The starting design was a 65-residue minibinder with two helices lying against its target, a MarR family transcriptional regulator from Eubacteriales.

Target sequence: MEIIDTLNLIRSTSLLRKNYANFVNKSLSNSDITLSEFAYLKEVVNCDGVAQDELIRNLSIDKAAATRIAQSLEKKEIIRRVRNKNNKRFFNVFLTDEGHKYADFIKQTLNDFYKVLNNEVSSSDMKTFMTIFKKINGSFEE

Starting sequence: SLKELHDFLKSLKAQLKSAIKELSKKGSPRAKAAKFVVEHLLDAVSILVDAYGAAVSIQEEEEAQ

Here is the predicted structure of the unmutated complex.
């Protein structure tokens, strides 16, 4: 891979990340949650009862940040934390009934972003992407 | 299908995470540069996983009704 192609890849992925963050922030403008809380809740929606340690790894945040976000969401009655039976210093994180309403909001926000992507990039384009990576991985298996 | 694309993206995300873990064990400048690139790819793929996952979930709900 040429160095210029690497730089273009980094630029393109950074632009996608920026566009995604801007899109989500617009959706949050009339909600009671922040972008950081959205990201946190998305992880809980993906895995109800997720361990706090796993959540921290998935979000690439420090423990103090995770704790502040969790406390804010608990105060809003969106999540509840239950002490881990095997390690009482850590929690498993669950959605409350109110949290399930935010799960629907998160899902809809992400689906709306999908629709933006799908207007520009066809399923055929995405299948080509998939095929390229399957060929690359196949080369290493044999 | 939309589900097949989502499953592929999840697999790719897992592979990128594994690559970052392996690259993090190395201290060379080349390994650090490779890790930086893979981290950017992981960010992009993670966004796609979330978007396509939400689309699959909604499609399945509509088909169940």

All structures and binding outcomes described here were predicted computationally, not measured.

The binder's first helix rested Leu5, Phe8, Leu9 and Leu12 on the target between Ser123 and Phe133. Its second helix ran from target Ile10 past Tyr20 to Tyr114, with binder Asp43, Asp50 and Glu61 forming salt bridges to target Arg17, Lys42 and Lys107, respectively.

In the first round, L5E with A51V ranked higher than the start and became the current lead. Binder Ala51 had touched only target Tyr114, whereas valine also reached Tyr20 and Phe113, plausibly filling an aromatic hollow. Binder Glu5 replaced leucine's nonpolar contact with target Ser123 by a hydrogen bond. Either substitution could have helped.

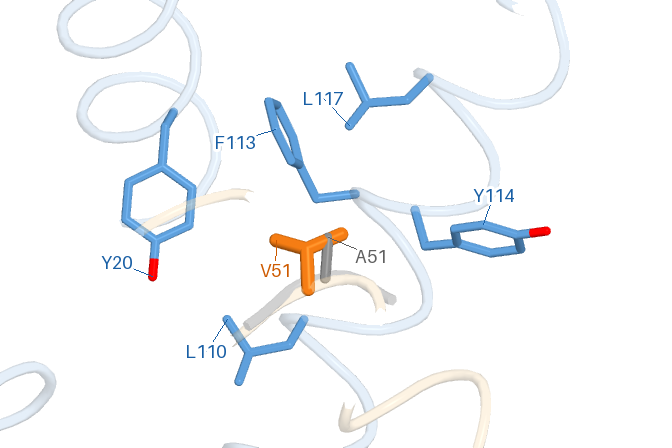
A51V near target Tyr20, Phe113 and Tyr114, with the old side chain gray, the new one orange and target residues blue. Throughout, dashed lines are the polar contacts of just the one model drawn; the text goes by what most predictions agree on, which may be fewer bonds.

A54R with E61F was predicted to bind far worse. Binder Phe61 gave up the salt bridge to target Lys107, while Arg54 placed a positive charge beside that lysine. Together they probably turned attraction into repulsion.

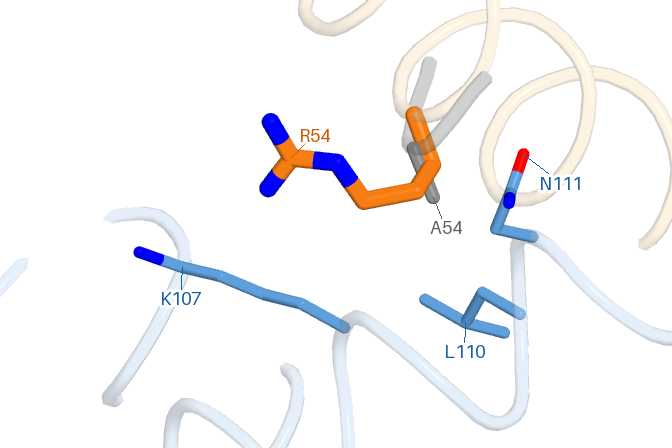
A54R beside target Lys107, Leu110 and Asn111.

K17Q and V51I left the ranking about level and were not kept. Binder Ile51 retained target Phe113 and Tyr114 but exchanged Tyr20 for Leu110, suggesting room for another branched nonpolar residue. A new hydrogen bond from binder Gln17 to the backbone of target Arg57 brought no evident net gain.

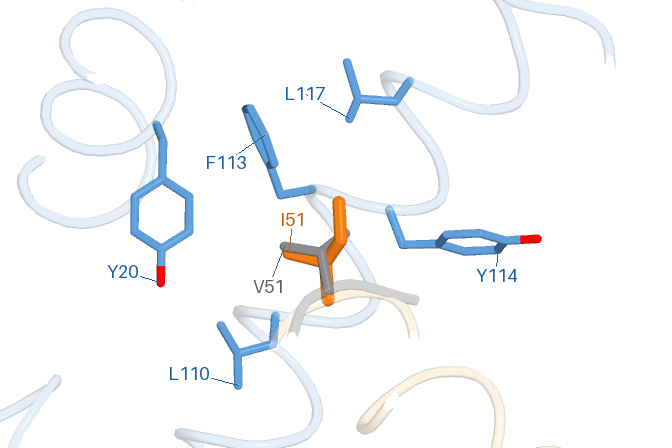
V51I among target Tyr20, Leu110, Phe113 and Tyr114.

The next round, D43N with I47D, ranked lower. The salt bridge to target Arg17 passed from binder position 43 to 47, where aspartate replaced a hydrophobic side chain against target Tyr20. Partly burying a charge there may have cost more than the relocated bridge returned.

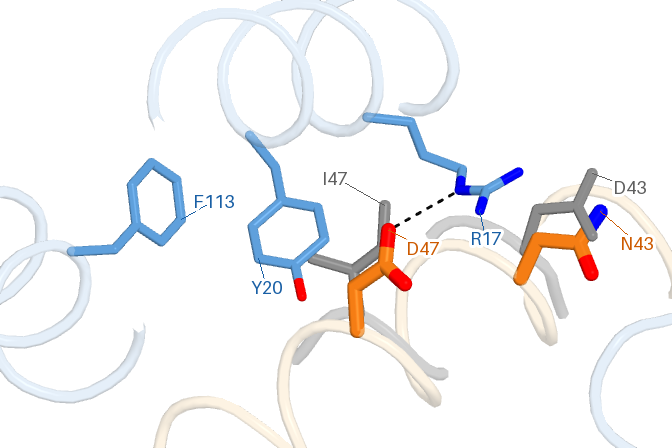
I47D and D43N with target Arg17, Tyr20 and Phe113.

Combining L48N with E61K gave what was expected to be a far weaker binder, one that could not be placed reliably on the target. In the current lead, Leu48 touched target Leu16 and Glu61 paired with target Lys107, so lost hydrophobic contact and charge reversal were both possible causes.

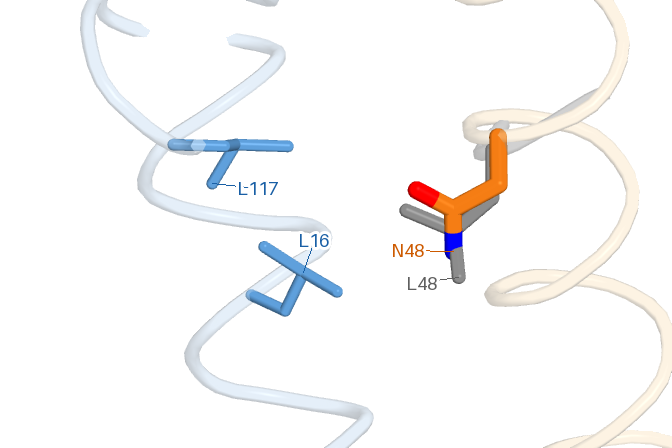
L48N near target Leu16 and Leu117.

F8M together with A55M ranked far lower. Binder Met8 kept target Met130 and reached Lys134, but lost Phe129 and Phe133. Binder Met55 extended beyond target Tyr114 to Asn111, while binder Leu2 lost its hold on that tyrosine, possibly through crowding.

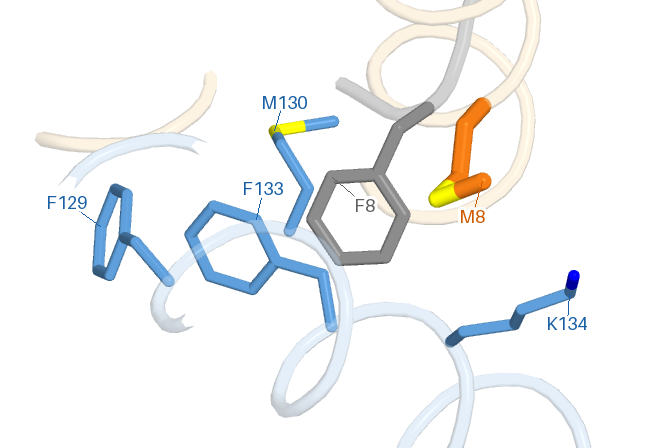
F8M with target Phe129, Met130, Phe133 and Lys134.

Paired with A19Q, F8M was predicted to bind better, and both substitutions entered the current lead. Binder Met8 again lost the aromatic contacts, but Gln19 reached target Asn137 and Phe140 and hydrogen-bonded to the latter's backbone, where alanine had made no lasting contact. This suggested that Met55 had been the earlier liability, that Gln19 compensated for Met8, or both.

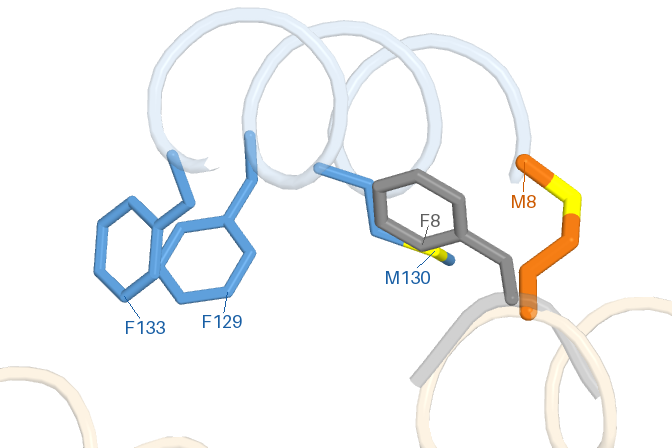
F8M with target Phe129, Met130 and Phe133.

A variant carrying I47L and V51R ranked far lower. No dependable binding arrangement emerged, leaving only the old contacts as a guide. Binder Val51 had sat among three target aromatic rings, a setting likely to suit a long, charged arginine poorly, although Leu47 may have contributed.

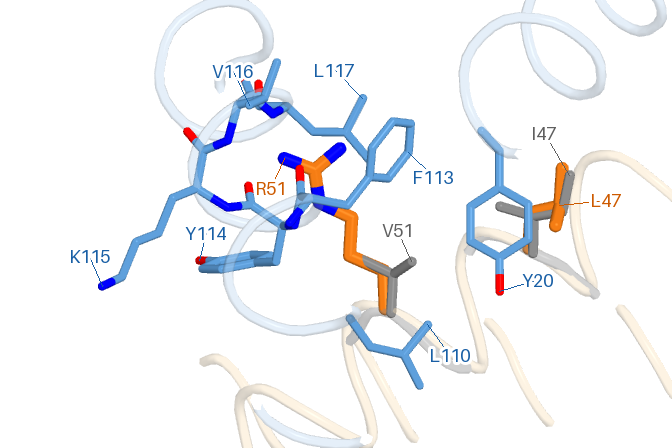
V51R and I47L laid onto the earlier design's pose, near target Tyr20, Phe113 and Tyr114.

With K17V and S57I, predicted binding was essentially unchanged, and the current lead stood. Binder position 17 lost its glancing contact with target Asn58, while Ile57 leaned more fully on target Lys107 than serine had. Both changes appeared peripheral.

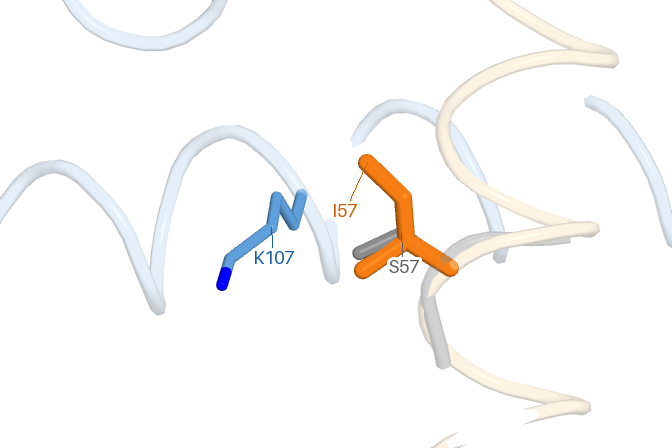
S57I beside target Lys107.

L48W with A55I was expected to make a much weaker binder. Binder Trp48 added target Leu117 and Met126 to leucine's contact with Phe129, and Ile55 stayed on target Tyr114. However, binder Leu2 and Val51 parted from target Tyr114 and Tyr20, respectively, as though the added bulk had disturbed the neighboring fit.

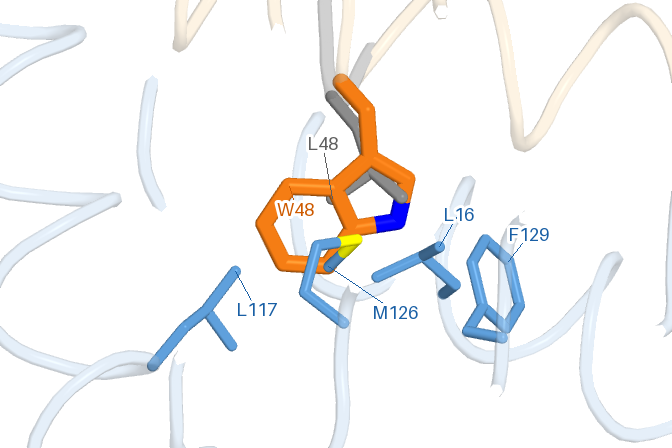
L48W among target Leu16, Leu117, Met126 and Phe129.

The round combining L41M and I47S ranked about the same and was set aside. Binder Met41 kept target Leu9 and Phe133 and added Ile136, while Ser47 kept target Tyr20 but lost Arg17. Position 47 thus seemed to accept a small neutral residue, unless the two effects cancelled.

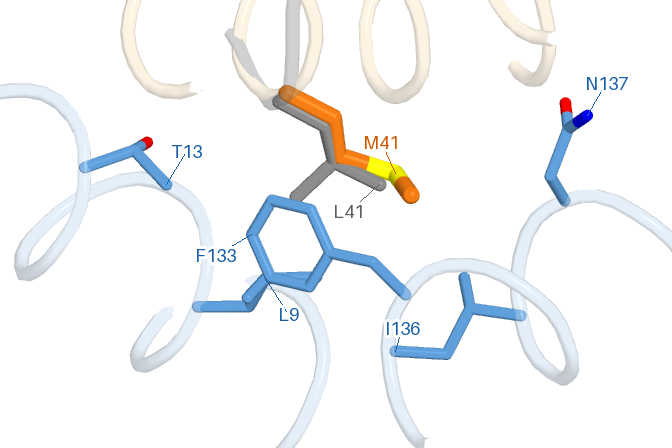
L41M near target Leu9, Phe133 and Ile136.

Predicted binding was far worse for V51N with A54L, and the binder's placement became uncertain. Its Asn51 would have put a polar amide in the aromatic hollow, and Leu54 would have needed more room where alanine met target Lys107 and Leu110. Either could have spoiled the fit.

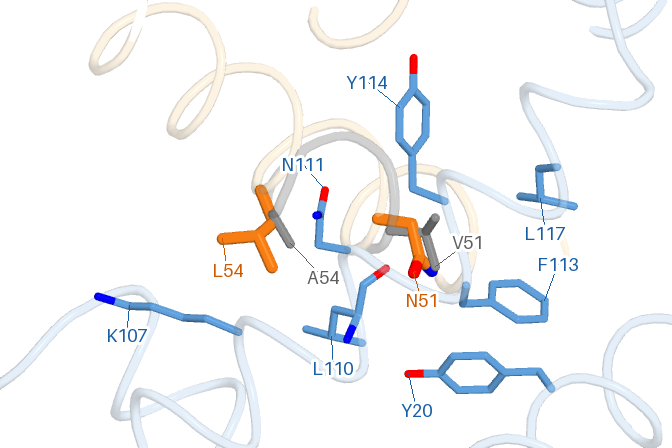
V51N and A54L with target Tyr20, Lys107, Leu110 and Tyr114.

L2P with H40K ranked higher and was carried forward. Binder Pro2 still touched target Tyr114, and Lys40 still touched target Ile10, so the direct contacts did not explain the gain. A small shift may have contributed, since binder Glu4 gained a salt bridge to target Lys127, Met8 reached the same lysine, and Ile47 regained target Leu16.

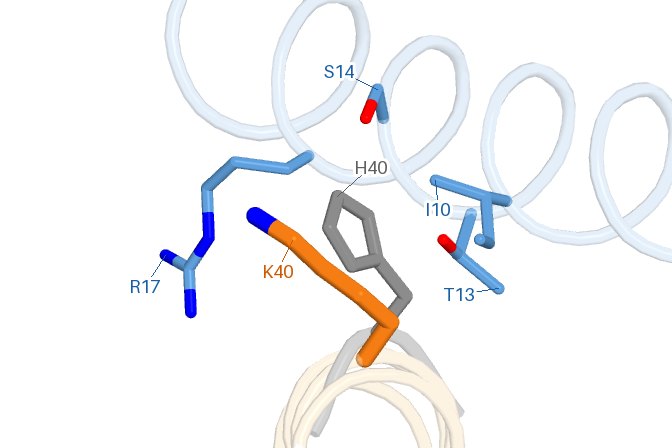
H40K near target Ile10, Thr13, Ser14 and Arg17.

F36I and V38S made little difference to the ranking and were not adopted. Binder Ile36 lost phenylalanine's contact with target Ile10, and Ser38 left target Phe140, only grazing Asn137. These two hydrophobic contacts were apparently dispensable.

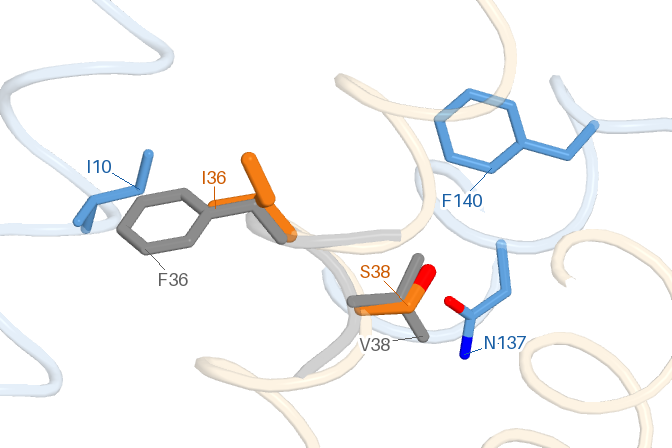
V38S and F36I with target Ile10, Asn137 and Phe140.

Q19M with K40N was predicted to bind worse. In the current lead, Gln19 now hydrogen-bonded to the backbone of target Asn137; methionine kept the contact without the bond. Binder Asn40 only brushed target Ile10 and its neighbors, where the longer lysine had lain against Ile10. Both losses may have mattered.

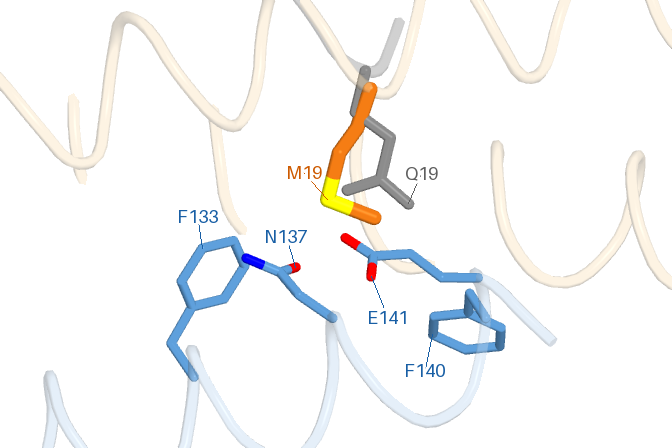
Q19M near target Phe133, Asn137 and Phe140.

Introducing L48N with S57N ranked the design far lower, with no trustworthy model of the complex. Binder Leu48 had nestled among target Leu16, Met126 and Phe129, and Ser57 had hydrogen-bonded to target Lys107. Asn48 had now fared badly with two different partners, suggesting that its nonpolar surroundings disfavored an amide.

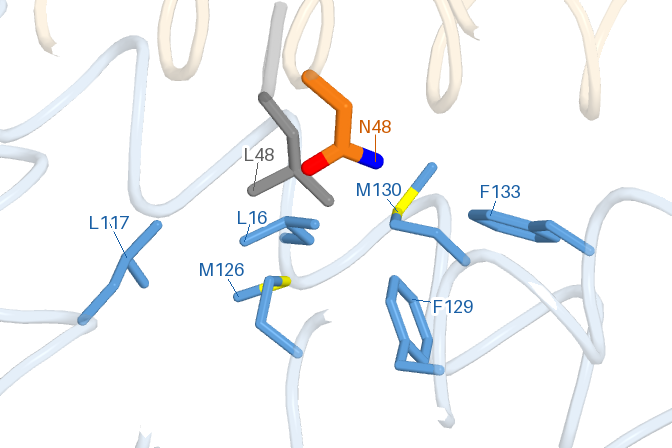
L48N among target Leu16, Leu117, Met126 and Phe129.

E5F with Q19M was expected to be a far weaker binder. Its Phe5 lay against target Met126, Phe129 and Met130 but gave up the hydrogen bond to Ser123, while Met19 made no persistent contact. The salt bridge from binder Glu4 to target Lys127 also disappeared. Added hydrophobic contact apparently could not replace these polar links.

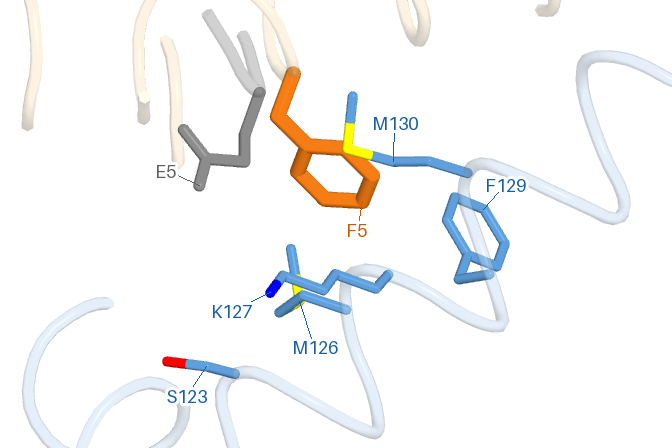
E5F near target Ser123, Met126, Phe129 and Met130.

The best design overall carried L2P, L5E, F8M, A19Q, H40K and A51V. It ranked far higher than the start, and its interface was predicted with confidence.

Final sequence: SPKEEHDMLKSLKAQLKSQIKELSKKGSPRAKAAKFVVEKLLDAVSILVDVYGAAVSIQEEEEAQ

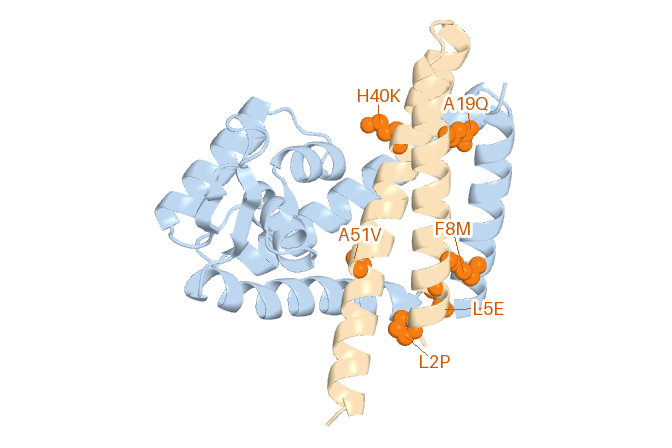
The whole final complex, with the target pale blue, the binder pale orange and side chains that differ from the start as orange spheres.

Because substitutions came in pairs, the preferences of single positions remained inferences. At the center of the interface, the predictions favored medium-sized nonpolar side chains: binder Leu48 against target Leu16, Met126 and Phe129, and valine or isoleucine at 51 against target Phe113 and Tyr114, with small alanines at 54 and 55. Around this center they favored acidic residues at binder positions 4, 43 and 61, facing target Lys127, Arg17 and Lys107, and hydrogen bonding from Glu5 and Gln19 to target Ser123 and Asn137. Binder Pro2, Met8 and Lys40 belonged to favorable pairs, whereas positions 17, 36 and 38 appeared permissive. The predictions disfavored variants with polar or charged residues at 48 or 51, extra bulk at 48, 54 or 55, aspartate at 47, methionine at 19, or positive charge beside target Lys107.